Reshaping a minibinder against a fungal thioredoxin domain-containing protein

A surface rich in alanine, valine and leucine offers a binder few side chains with which to form hydrogen bonds or pair charges. That was the problem at this site on a thioredoxin domain-containing protein from Agaricomycotina, where largely nonpolar helices adjoin strands and loops.

The target sequence, possibly a single domain of the protein: MASAIAAAAQAAHSVAASVLSVAQIKPGATLPKPSSSLVLKENAADEPVDLDLSGKILIIGVPGAFTGTCSRQIPDYIRKFDEFQAKGVKNIYVVSVNDVFVMKAWKENLAPEGTKIRFIADDKGAYTGALGMLFDATPRLGGPRSKRYVIVAEDGTVNSVAVEDIPSDLTVTGMEAVLATL

The starting minibinder, of 69 residues: NNSAFDFDADDEEVREAFKQAFEELRKLLRLAKEAESEEDREKYMELYEELATDVAIVIDALIIRRLQQ

Modelled complex:
């Protein structure tokens, strides 16, 4: 009985990973633009924000503001922002399924002297969902959250997509790993 | 670009993934209905709910991306 349930869990988790993987946006695809159905926020809860997707940009998705792995990952990008710019990166957007109040507080916590990296709230998760980067994080985070990913795009077209197999891991989405691919 | 609903190699991968997902959902429901204890039934239902949520997330992602076309 216990082994039958363990086998069922293993099979269900394997199938979940497979189906979640096929939803992910792929190189060559066009990035969705923010819109009334894919609302993003940055400065205020009632103020939709646009993203400048022209030129070479990074979108960095994280499971949640203030979490341990996210708070180790993002400071590296802040510190090395000028190196990303030297590689032609015009903008870096950090996106999370959090409300704008949390995202603003997190930005101030990580960069009290300021940063050119924009911290973007996807509070409804719609934009992250359109990228195919949501997963059910209910056991740890109470609802759907973003996978940990980095998209490199040029003029709105996806060049590369790095996604962590385990959202709490920091491997292919780490600053050094991503910078080395540019 | 409508890669989510295109019938090239990526569409075949998508179709196979959904086929496996719906088969697994039906299997989990059957296991829950056949469970001999309430504890086992609840565990199978938890697995069902988790997978169903992920499937719904993926369906929504593909639909939204298509509507962006």

All structures and binding outcomes here were predicted by computation, and none came from an assay. A script chose the mutations, making each candidate from the best design so far. The starting binder met the target through two helices, the first contributing residues from E13 to E24 and the second from D40 to Q68.

After N to E at position 1, F to Y at 18 and L to F at 47, predicted binding deteriorated. Binder F18 had rested against target V19, a contact that Y18 lost, perhaps because its hydroxyl suited the nonpolar surroundings poorly. F47 added target I5 to A8 and A9, while position 1 stayed off the interface. The starting design was retained.

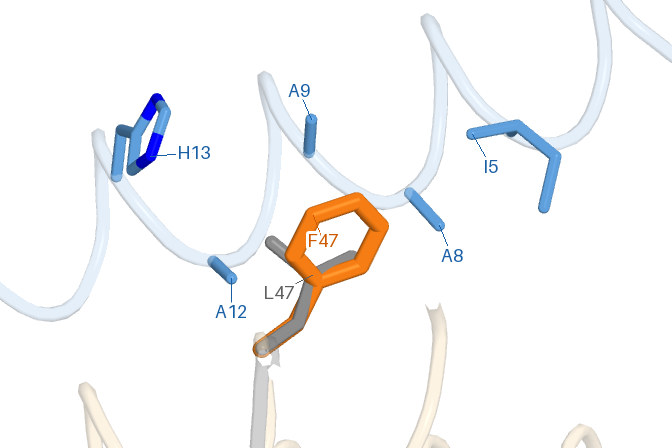
L to F at position 47 beside target I5, A8 and A9, with the old side chain gray, the new one orange and target residues blue. Only one of the repeated predictions is pictured each time, with dashes for its possible hydrogen bonds; the discussion ignores those that don't recur across predictions.

The candidate with I to F at position 57 and L to F at 62 showed improved predicted binding. On the second helix, F57 kept target L134 and F135 and also reached D136 and P144, while F62 settled against target A23, which leucine had only grazed. Binder A21 also gained target V19. The broader rings plausibly covered more surface, and both were carried forward in the new best design so far.

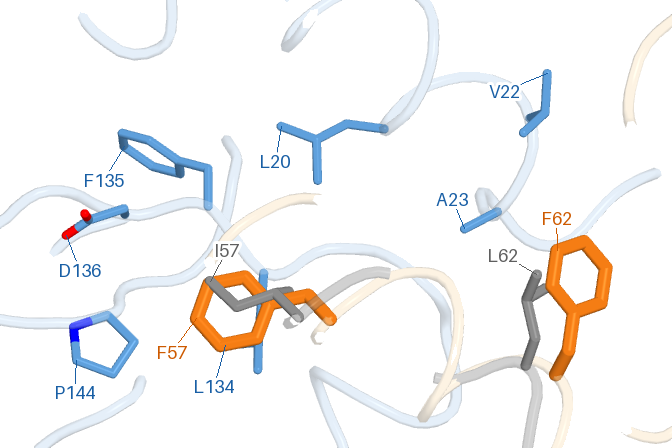
I to F at position 57 and L to F at 62, with target A23, L134, F135, D136 and P144.

Under E to Q at position 24 and A to T at 61, the interface was predicted to weaken. Q24 kept target A11, A12 and V15, and T61 gained a hydrogen bond to the backbone of target G129. However, binder I64 lost target L38, and Q68 lost target P32 and K33. The new bond may have come at the price of displacing the helix end, and the pair was dropped.

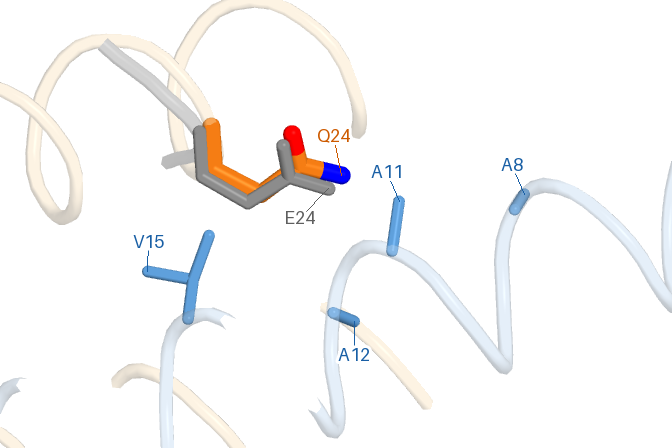
E to Q at position 24, with target A11, A12 and V15.

L to V at position 47 with F to N at 57 left the binder holding far less tightly in the model. The shorter V47 kept target A9 but lost A8. N57 retained none of the ring's contacts, and binder T53 and D54 lost their links to target D136. A small polar amide was probably a poor match for the hydrophobic strand residues.

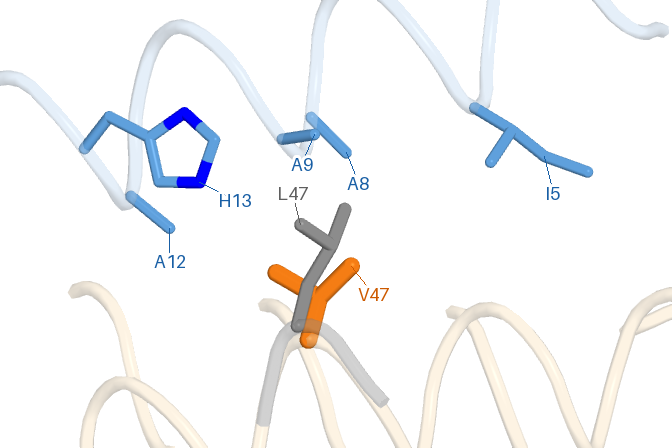
L to V at position 47, with target I5, A8 and A9.

After Q to L at position 20, F to V at 57 and I to W at 64, computed binding declined. Binder position 20 remained marginal, and W64 exchanged target L38 for S37. V57 held only target L134, suggesting too short a reach, and binder D54 now sat near the like charge of target D136.

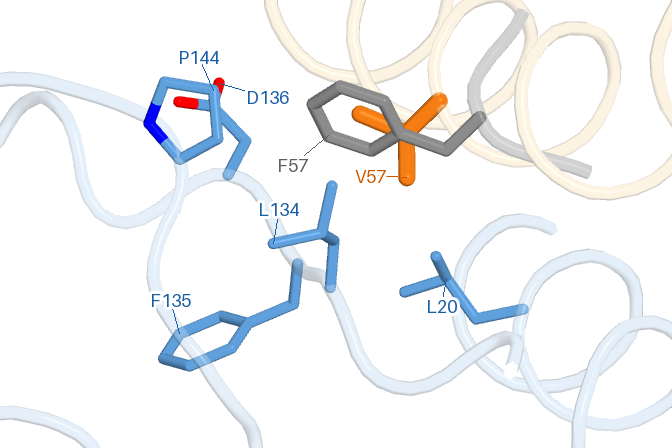
F to V at position 57, with target L134, F135, D136 and P144.

The candidate with N to E at position 1, L to V at 28 and D to N at 54 showed reduced predicted binding. Position 1 remained unengaged, position 28 still brushed target A12, and N54 preserved both the contact with target L20 and the bond to the D136 backbone. The contacts did not explain the decline.

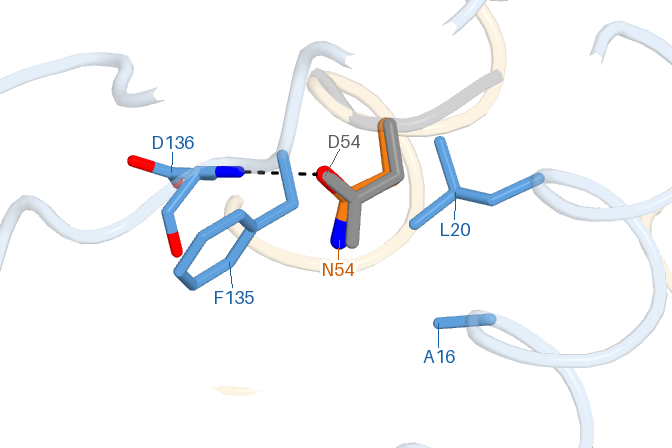
D to N at position 54, with target L20 and D136.

Under D to V at position 54 and R to L at 65, the modelled interface became far weaker, with no reliable placement of the binder. D54 had bonded to the target backbone at D136, and R65 at A23 and A130. Neither hydrocarbon replacement could make such bonds, though their effects were not separable here.

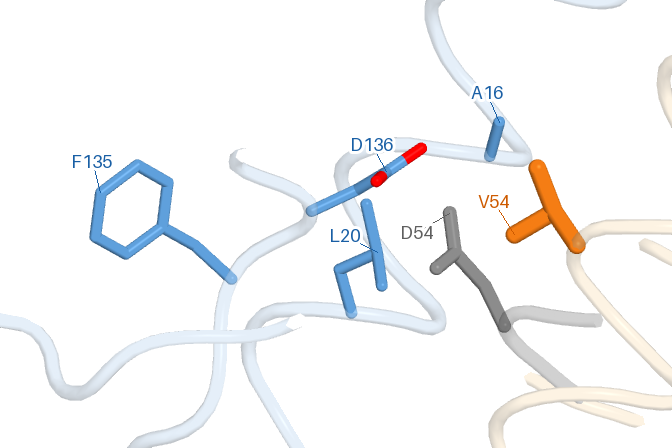
D to V at position 54, with target A16, L20 and D136.

E to V at position 13, A to I at 17 and R to I at 65 were predicted to leave the binder far less tightly bound. No dependable complex emerged. On the first helix, E13 had touched target V22, and A17 both V19 and V22. Crowding at 17 or loss of the arginine's hydrogen bonds could have been responsible.

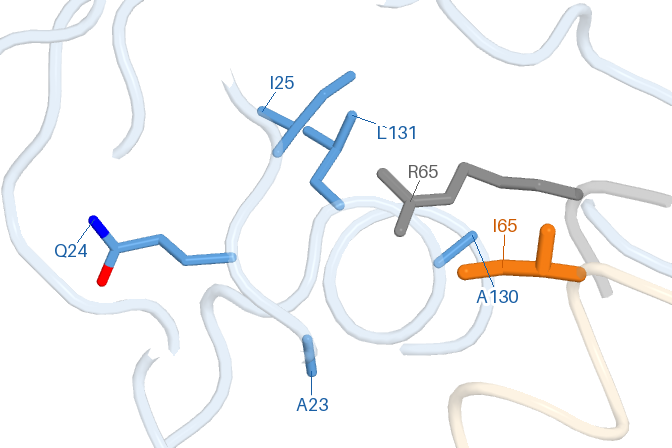
R to I at position 65, with target A23, I25 and A130.

After A to L at position 17 and L to R at 51, predicted binding deteriorated sharply, and the binder's placement was again uncertain. L51 had lain against target V15 and A16, which offer an arginine no countercharge. Leucine at 17 may also have needed more room than target V19 and V22 allowed.

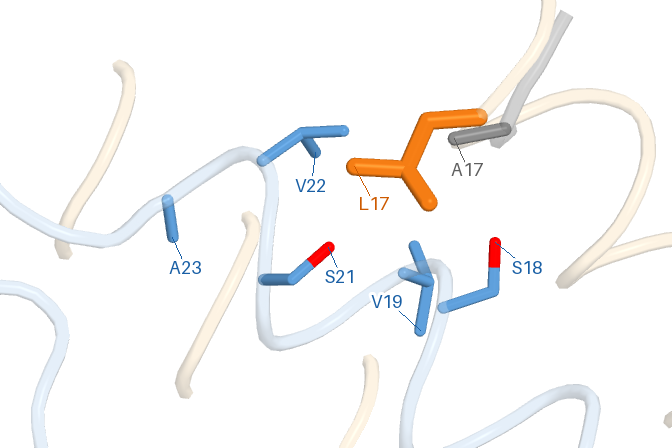
A to L at position 17, laid onto the earlier design's pose beside target V19 and V22.

The candidate with E to R at position 24, L to T at 28 and V to L at 55 showed greatly reduced computed binding. E24 had lain along target A11, A12 and V15, while L28 and V55 only skimmed target A12 and V19, respectively. Without a trustworthy structure for the candidate, the cause remained unclear.

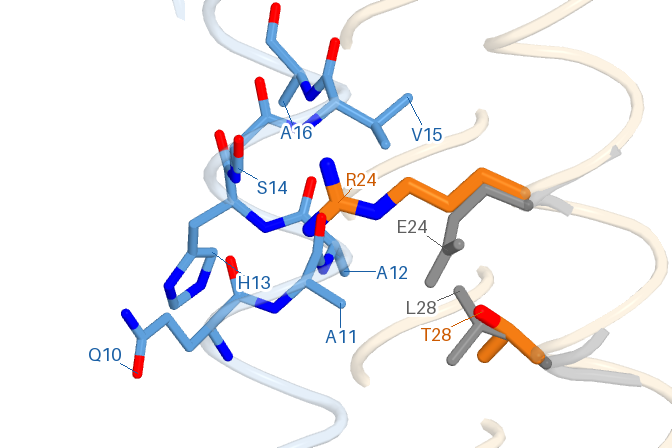
E to R at position 24 and L to T at 28, laid onto the earlier design's pose beside target A11, A12 and V15.

Under D to A at position 54, V to A at 58 and D to M at 60, the interface was predicted to become far stronger. A54 gave up the bond to target D136 but sat against A16 and L20, and A58 kept only target V19. M60 reached target G129 and L134, where aspartate had made no lasting contact. Binder F57 gained target L20, although the first helix shed some contacts. Smaller side chains may have let the second helix settle closer, and removing acidic groups may have eased its burial. All three mutations entered the best design so far.

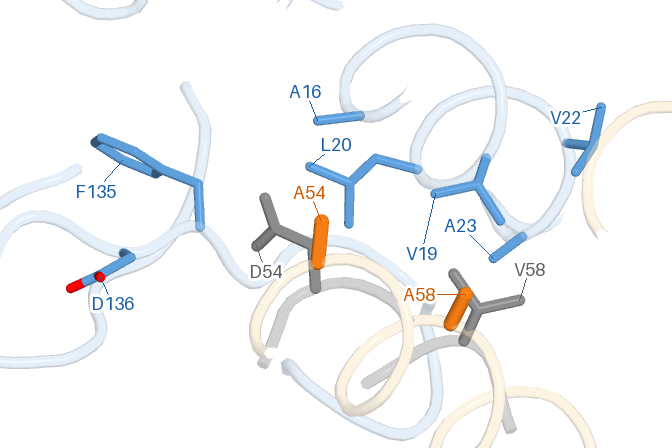
D to A at position 54 and V to A at 58, with target A16, V19, L20 and D136.

After E to M at position 24, E to Q at 50 and I to V at 64, predicted binding remained comparable. M24 traded target V15 for A8 and A12, Q50 preserved a hydrogen bond to target H13, and V64 still met target L38 and A130. Neither negative charge appeared essential, but the mutations were not adopted.

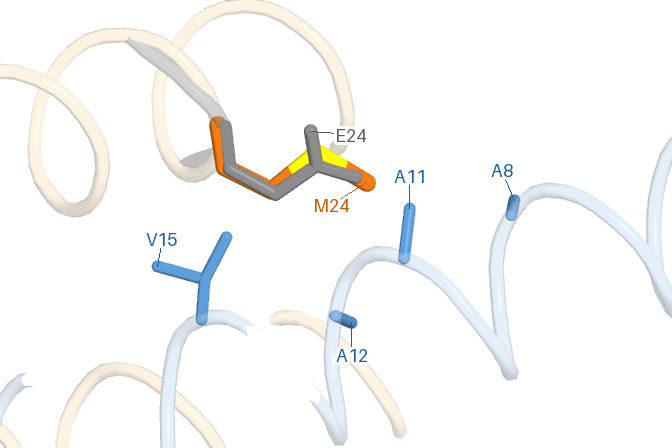
E to M at position 24, with target A8, A11, A12 and V15.

The candidate with F to L at position 57 and I to V at 64 showed essentially unchanged predicted binding. L57 held target L20, L134 and F135 without reaching D136 or P144. V64 kept the isoleucine's partners, and binder M60 lost target G129. An aromatic ring thus seemed dispensable in this setting, though the best design so far kept F57 and I64.

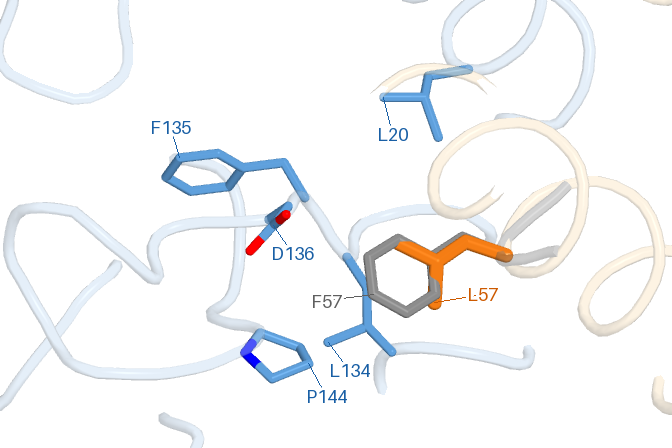
F to L at position 57, with target L20, L134 and F135.

Under R to L at position 65 and Q to V at 68, the computed interface became much weaker. R65 had bonded to the target backbone at A23 and A130, and Q68 at K33, whereas their replacements hardly reached the target. A new bond from binder Q69 to the backbone of target T30 evidently did not compensate.

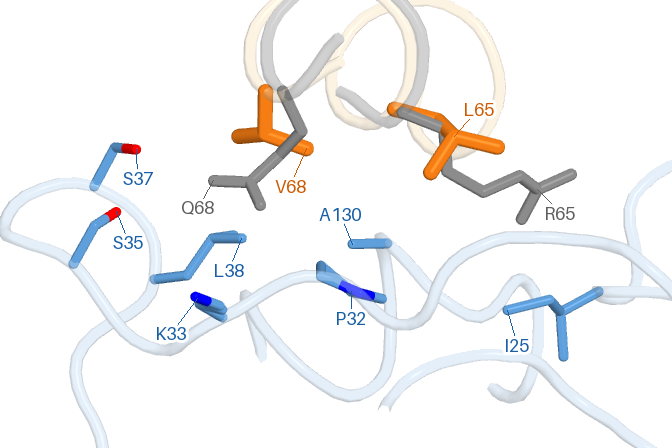
R to L at position 65 and Q to V at 68, with target P32, K33, L38 and A130.

A to Y at position 61, R to P at 65 and Q to H at 69 left the binder far less tightly bound in the prediction. Y61 reached target L134 and P144, but P65 made no lasting contact, position 69 stayed free, and binder M60 lost target G129. Besides removing the arginine's bonds, proline may have distorted the helix.

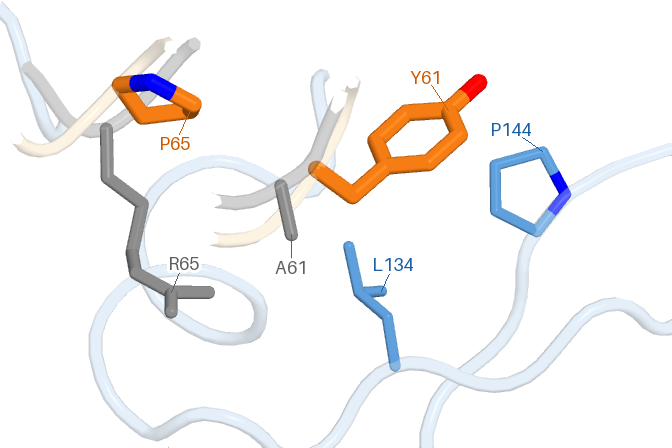
A to Y at position 61 and R to P at 65, with the old binder laid onto the new pose beside target L134 and P144.

After D to V at position 40 and R to H at 65, predicted binding fell steeply. V40 kept target I5 and added M1, but H65 disengaged, and binder Q68 lost its bond to target K33. Polarity alone seemed insufficient at 65, probably because histidine lacks the reach of arginine.

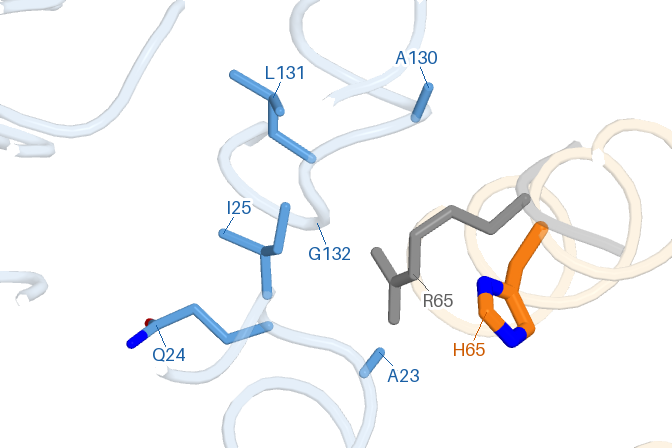
R to H at position 65, with target A23, I25 and A130.

The candidate with F to M at position 57, A to V at 61 and F to V at 62 showed much reduced modelled binding. M57 merely grazed target L20, and V61 met target A23 as V62 left it. Binder M60, I64 and Q68 also lost contacts, suggesting that the helix had shifted, possibly because of the added bulk at 61.

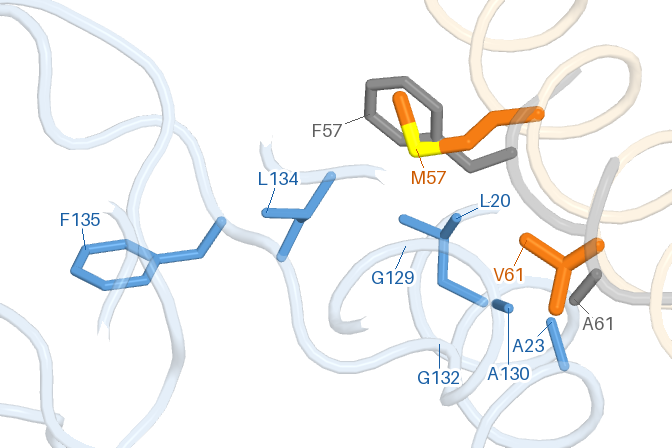
F to M at position 57 and A to V at 61, with target L20, A23, L134 and F135.

The best design overall combined A54, F57, A58, M60 and F62. It was predicted to bind far better than the start, with a confidently modelled interface.

Its sequence: NNSAFDFDADDEEVREAFKQAFEELRKLLRLAKEAESEEDREKYMELYEELATAVAFAIMAFIIRRLQQ

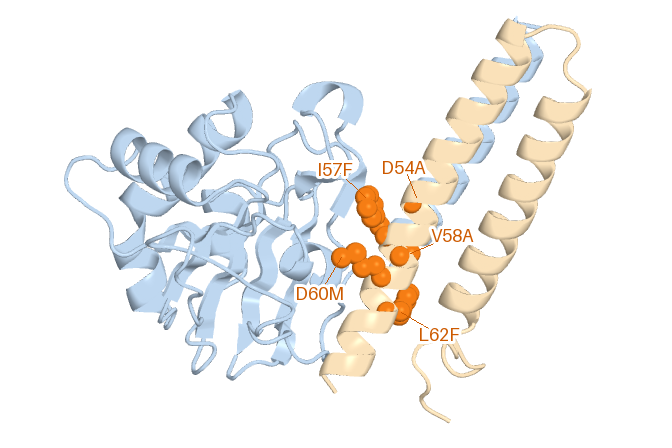
The final complex, with the target pale blue, the binder pale orange and side chains that differ from the start as orange spheres.

The predictions favored a close, nonpolar fit along the binder's second helix, ending in hydrogen bonds to the target backbone. Position 57 did best with phenylalanine or leucine against target L20, L134 and F135, alongside small residues at 54 and 58, methionine at 60 and phenylalanine at 62. Binder R65 supplied bonds to target A23 and A130, and Q68 to target K33, while binder F18, L47 and L51 covered the target's alanine-rich helix. Methionine at 24, glutamine at 50 and valine at 64 were tolerated.

The predictions disfavored every candidate that replaced R65, enlarged A17 or A61, put arginine at 51, or put asparagine, valine or methionine at 57. Because the mutations came in groups, these preferences are inferences from combinations rather than isolated effects.